A phenylalanine on the WG repeat-containing protein from Alcaligenaceae lay at the heart of the site, with side chains of a 63-residue minibinder gathered around it. Every structure and binding effect described here came from computational prediction, and none was measured.

Target sequence: MHVKRRVIGAILLGAALGPAQALQYWPAQEQDDAPPSYDVHGHTLAVDEQGLVYVDRQDRPVLRPFIYDNGPDFFQDGLARHVENGKMGFHDEALKVVIPARYDFAFPFRDGRAKVGMDCVQYPAGEHSSVQCKSWESIDKAGRRVEGTQSQKLSD

Starting binder: GEVFIFYKGKPLLVVEAEKDEDGKPYAVSARFYDSETNENILSLLSPEQLELVEEQVELFDAR

That target residue, Phe107, met the binder's Phe4, Phe6, Pro11 and Tyr33. The binder's first strand paired with the target strand carrying Ser129 and Val131, while its helix lay against the target's Tyr123, His128, Ser130 and Gln132. Each mutant was built on and compared with the baseline, the best design up to that point.

## Mutant 1: E2D

E2D was predicted to be strongly damaging. Glu2, on the binder's first strand, had formed a salt bridge with the target's Lys115, and the mutant could not be placed reliably on the target. Aspartate keeps the charge but is shorter and less suited to strands, and either difference may have mattered. Glu2 stayed.

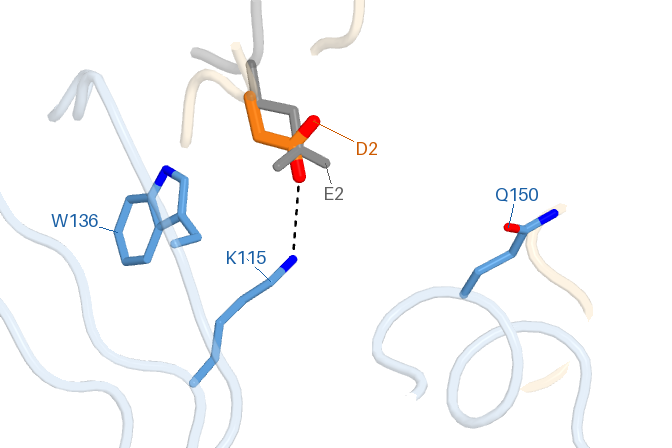
E2D near the target's Lys115, Trp136 and Gln150, with the old side chain gray, the new one orange and target residues blue. Only one of the repeated predictions is pictured each time, with dashes for its possible hydrogen bonds; only those that persist from model to model count as bonds in the text.

## Mutant 2: F4W/I5T/P11D

The predicted effect of F4W/I5T/P11D was sharply negative, and no dependable binding mode emerged. The binder's Phe4 had nestled against the target's Phe107, Lys115 and Trp136, Pro11 had rested on Phe107, and Ile5 had only grazed the target. A bulkier ring or a charge beside Phe107 could have disturbed this cluster, though no single mutation could be blamed. All were discarded.

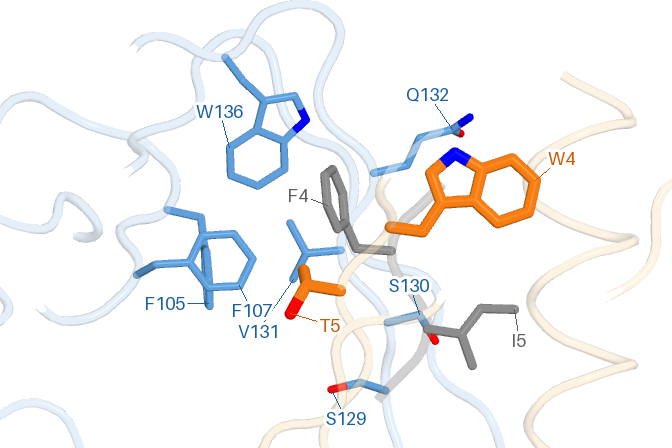
F4W and I5T with the target's Phe105, Phe107, Val131 and Trp136.

## Mutant 3: E2T/F6W/K10R

E2T/F6W/K10R was predicted to be highly deleterious, leaving the binder's position uncertain. Threonine could not replace Glu2's salt bridge, and tryptophan may have been too large for Phe6's place against the target's Phe105, Phe107, Ser129 and Val131. Arginine kept the charge of Lys10, on the second strand beside the target's Tyr68. The baseline stood.

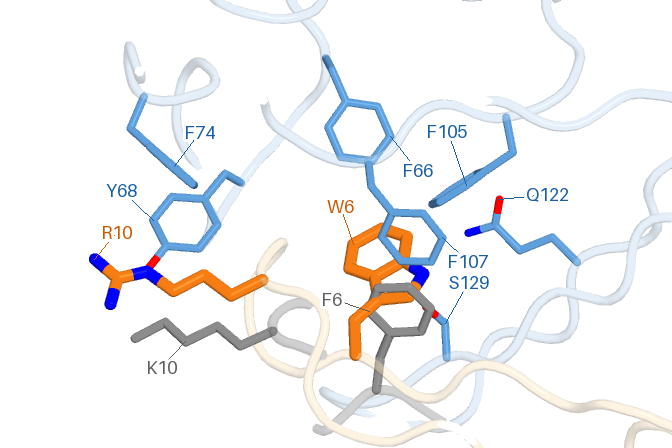
F6W and K10R with the target's Tyr68, Phe105, Phe107 and Ser129.

## Mutant 4: L42I

L42I was predicted to be beneficial and became the baseline. Neither side chain at this binder loop position made lasting contact with the target, but the binder's Lys8 gained a backbone hydrogen bond to the target's Asp69. Any benefit was presumably indirect, perhaps through the way the binder's own side chains fitted together.

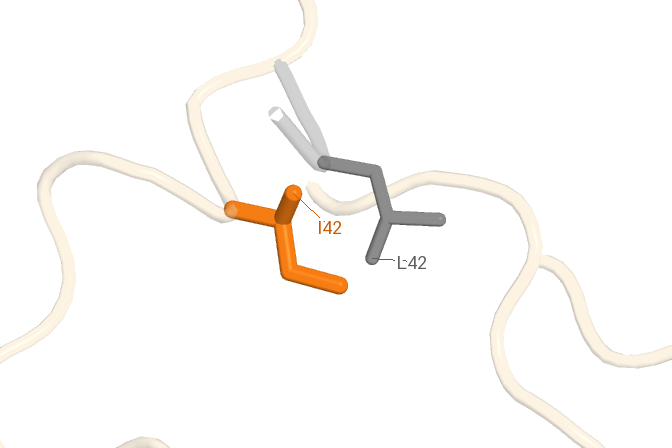
L42I, with no target residue near enough to draw.

## Mutant 5: F6Y/K10F/F60Y

For F6Y/K10F/F60Y, the predicted effect was strongly negative, with no trustworthy arrangement of the complex. F6Y brought a hydroxyl into a largely nonpolar contact, K10F removed the baseline's salt bridge to the target's Asp69, and F60Y altered a helix residue lying on the target's Gln132. Their separate costs were unknown, and none was kept.

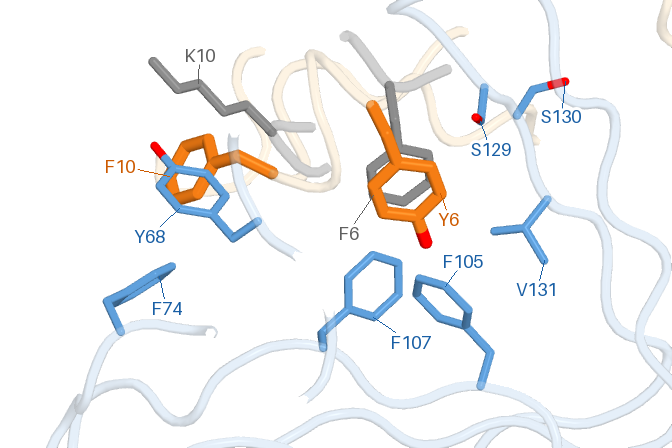
F6Y and K10F with the target's Tyr68, Phe105, Phe107 and Val131.

## Mutant 6: V3I/Q49I

V3I/Q49I was predicted to be advantageous, and both mutations were carried forward. The binder's Ile3 lay against the target's Gln132 as valine had, while Ile49 in the helix brushed the target's His128, which glutamine had not steadily reached. The binder shifted: its Gln56 gained a hydrogen bond involving the backbone with Gln132, while its Phe60 loosened from Gln132 and its Lys8 lost the bond to Asp69. Added nonpolar surface may have helped, but neither mutation was tested alone.

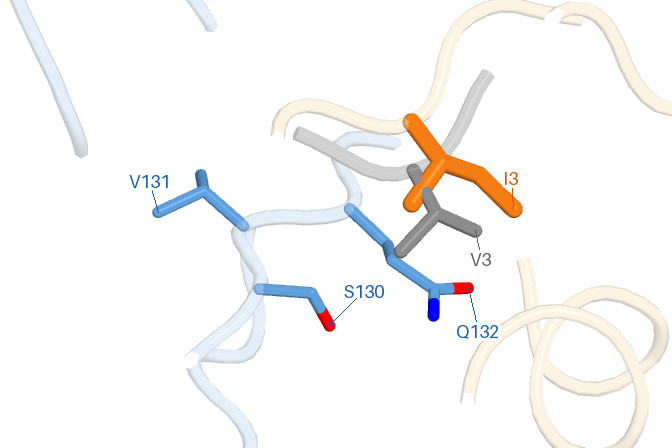
V3I beside the target's Ser130, Val131 and Gln132.

## Mutant 7: K10E

K10E was predicted to be deleterious. The binder's Lys10 had touched the target's Tyr68 and paired with its Asp69. Glutamate kept the Tyr68 contact and added a hydrogen bond to it, but the salt bridge disappeared and the binder moved. In this setting, the new bond apparently did not offset those changes, so lysine remained.

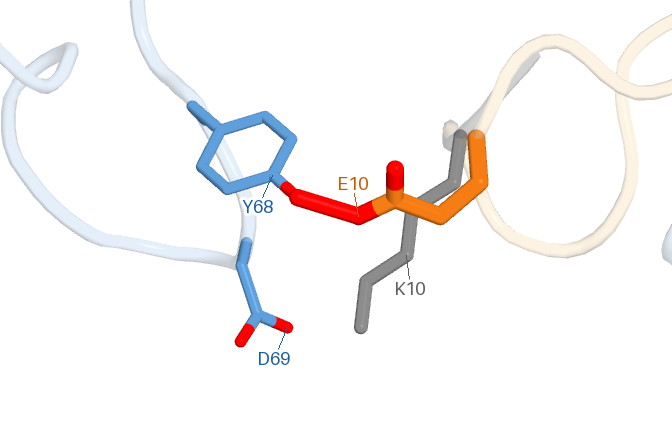
K10E beside the target's Tyr68 and Asp69.

## Mutant 8: I3V/F4P/F6M

I3V/F4P/F6M was predicted to be severely damaging, and no credible docking was found. I3V merely restored the starting residue, but the other mutations removed both first-strand rings from the target's Phe107. Proline also lacks the amide hydrogen used in strand pairing, so it probably disrupted the backbone link from binder position 4 to the target's Val131. The mutant was dropped.

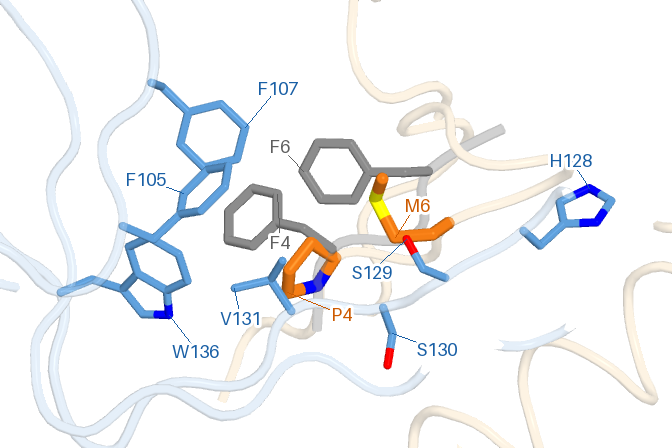
F4P and F6M laid onto the earlier design's pose, with the target's Phe105, Phe107, Val131 and Trp136.

## Mutant 9: R31K

R31K was predicted to be neutral. This position on the binder's third strand had no persistent target contact with either residue, and the swap preserved the positive charge. The baseline kept Arg31.

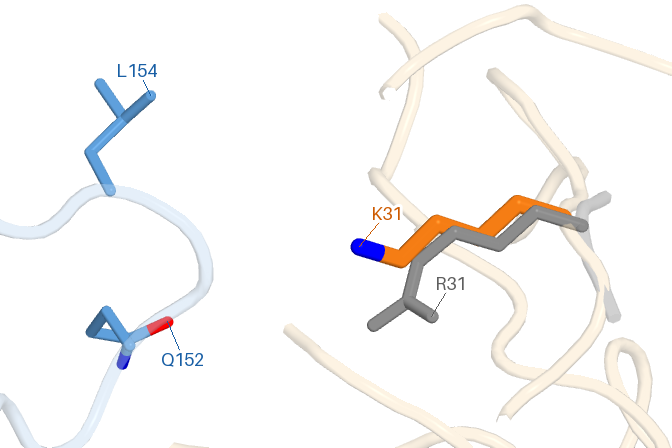
R31K with the target's Gln152 and Leu154.

## Mutant 10: P11A/Y33L

The prediction for P11A/Y33L was strongly negative, and the complex became uncertain. The binder's Pro11, on the second strand, and Tyr33, in a loop, had both leaned on the target's Phe107. The replacements were nonpolar but had no rings, suggesting that shape mattered at one or both positions. Neither was adopted.

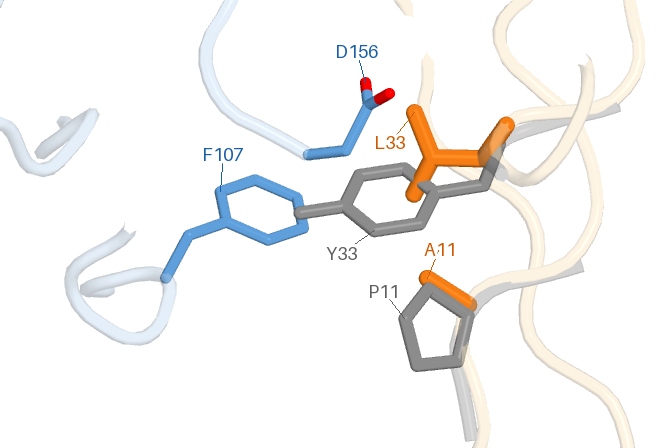
P11A and Y33L with the target's Phe107 and Asp156.

## Mutant 11: E2A/N40L

E2A/N40L was predicted to be very deleterious, with no reliable placement of the binder. Alanine could make neither Glu2's salt bridge to the target's Lys115 nor its hydrogen bond to the target's Ser151. The binder's Asn40 had no regular target contact, though leucine might have altered its loop. The baseline was retained.

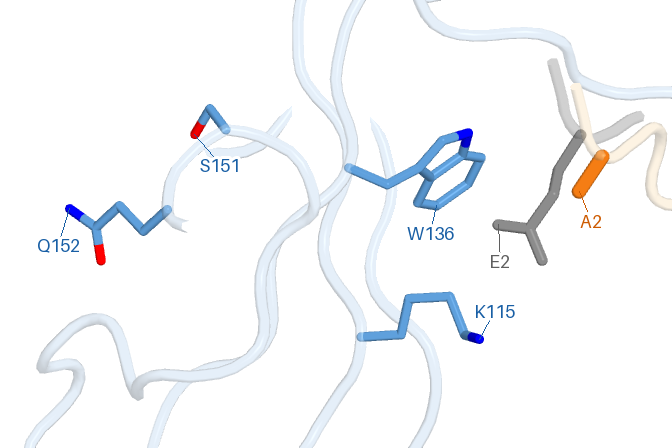
E2A near the target's Lys115, Trp136 and Ser151.

## Mutant 12: I41V/E55K

I41V/E55K was predicted to be tolerated, with little change either way. Neither binder position, 41 in a loop or 55 in the helix, engaged the target consistently before or after, which may explain why even a charge reversal passed quietly. The pair was not carried forward.

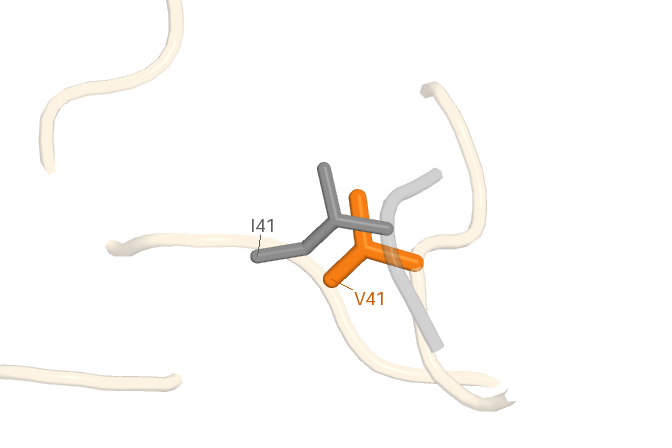
I41V, with no target residue within drawing range.

## Mutant 13: S29M/R31V/F60G

S29M/R31V/F60G was predicted to be heavily damaging and gave no convincing complex. The binder's Ser29 and Arg31, on the third strand, had no stable target contacts, and its Phe60 only skimmed the target's Gln132, so lost contacts explained little. Glycine may have weakened the helix, or the strand mutations may have disturbed the fold. All were rejected.

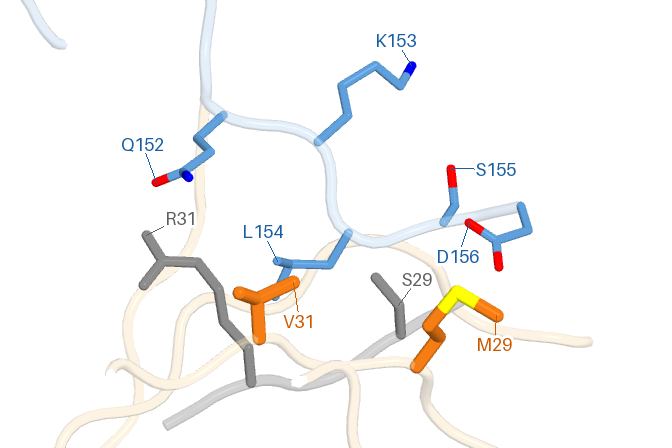
S29M and R31V laid onto the earlier design's pose, near the target's Gln152, Lys153 and Leu154.

## Mutant 14: K10E/N38D/E55K

The predicted effect of K10E/N38D/E55K was positive, and this mutant became the baseline. The binder's Glu10 again traded the Asp69 salt bridge for a hydrogen bond to the target's Tyr68. Its Lys55 now lay against the target's Tyr123, a ring that suits lysine's long carbon chain, while loop residue Asp38 stayed clear of the target.

As the binder shifted, its Phe4, Phe6 and Ile49 settled against the target's Val131, Ser129 and His128, respectively. It lost Glu2's salt bridge, Leu52's contact with His128 and Gln56's backbone bond with Gln132. K10E alone had been unfavorable and E55K neutral alongside I41V, so the gain may have come from the combination or from N38D, which was never isolated.

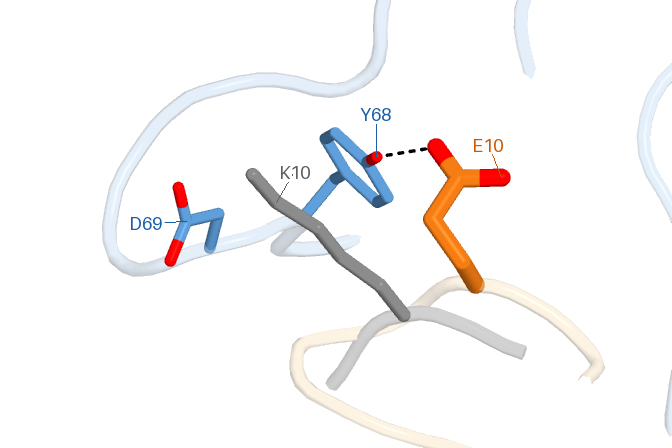
K10E with the target's Tyr68 and Asp69.

## Mutant 15: S43D

S43D was predicted to be neutral. Neither serine nor aspartate in this binder loop held a target contact, so the added charge apparently had little to act on. Ser43 stayed.

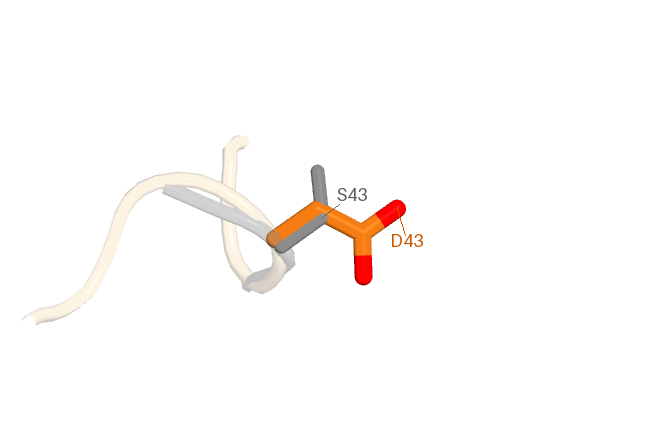
S43D, with no target residue close enough to show.

## Mutant 16: R31K

On the updated baseline, R31K was again predicted to be tolerated, without gain. Both basic side chains remained uninvolved with the target, and the binder kept arginine.

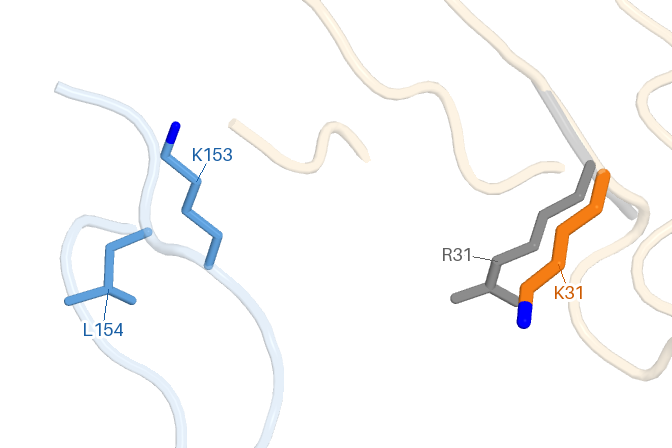
R31K with the target's Lys153 and Leu154.

## Mutant 17: I41V

By itself, I41V was predicted to be neutral. Trimming a methyl group from this binder loop residue cost no target contact, since it had no steady one. Ile41 was retained.

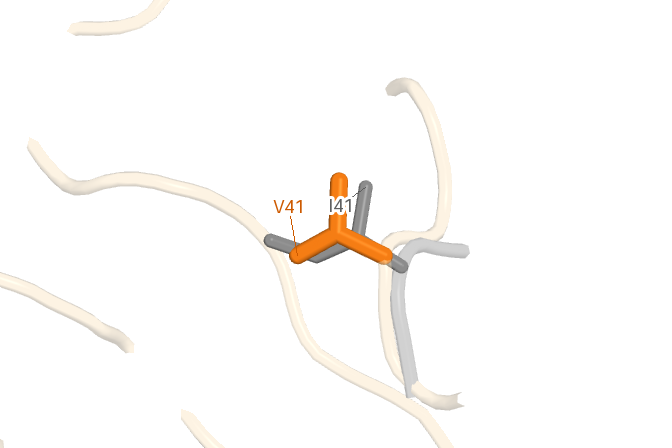
I41V, with no target residue nearby to draw.

## Mutant 18: E10A/L52F/Q56M

E10A/L52F/Q56M was predicted to be strongly deleterious. The binder's Ala10 still touched the target's Tyr68 but lost the hydrogen bond. In the helix, Leu52 had rested on the target's Tyr123 and Ser130, whereas phenylalanine met Ala125, His128 and Ser129. Met56 touched Tyr123 and Ser130 but gave up glutamine's hydrogen bonds to the Ser130 side chain and the backbone of the target's Val121 and Ser130.

Elsewhere, the binder's Gly1, Lys8 and Phe60 gained contacts, while its Phe4, Lys55 and Phe60 parted from the target's Lys115, Tyr123 and Cys133, respectively. The lost side-chain hydrogen bonds were a plausible cause, though the mutations were not separated. The baseline held.

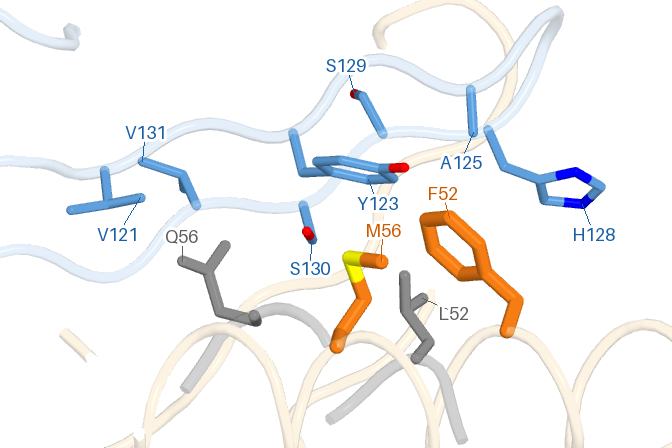
L52F and Q56M with the target's Val121, Tyr123, His128 and Ser130.

## The best design and what the target favored

Mutant 14 was the best overall, carrying V3I/K10E/N38D/L42I/Q49I/E55K. It was predicted to bind far better than the starting design, with a confidently modelled interface.

Final binder: GEIFIFYKGEPLLVVEAEKDEDGKPYAVSARFYDSETDENIISLLSPEILELVEKQVELFDAR

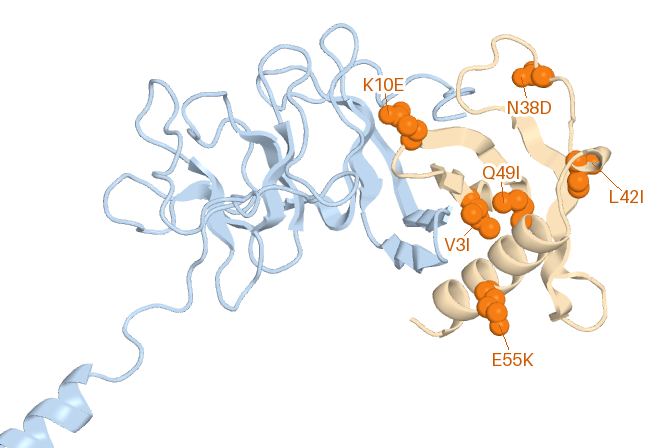
The final complex, with the target pale blue, the binder pale orange and side chains that differ from the start shown as orange spheres.

The predictions favored a binder whose first strand paired with the target's Val131 and Ser129 and presented phenylalanines at positions 4 and 6. These joined the binder's Pro11 and Tyr33 around the target's Phe107. Nearby, the binder's Ile3 covered the target's Gln132, and its Tyr7 and Lys8 hydrogen-bonded to the target's Glu127. At binder position 10, the target's Tyr68 accepted lysine or glutamate, with the better choice depending on the other mutations.

Along the helix, the favored design offered nonpolar surface from Ile49 to the target's His128, from Leu52, Lys55 and Leu59 to its Tyr123, and from Phe60 to its Val121 and residues 132 to 134. The binder's polar Gln56 and Glu48 supplied hydrogen bonds to the target's Ser130 and His128, respectively.

The predictions argued against replacing the rings around Phe107, putting proline in the pairing strand or stripping the polar group from binder position 56, although each warning came from combined mutations. They also favored keeping the binder's Glu2: every replacement fared badly, even though its salt bridge was absent from the final model. Conservative swaps away from the interface mostly changed little, with L42I the exception.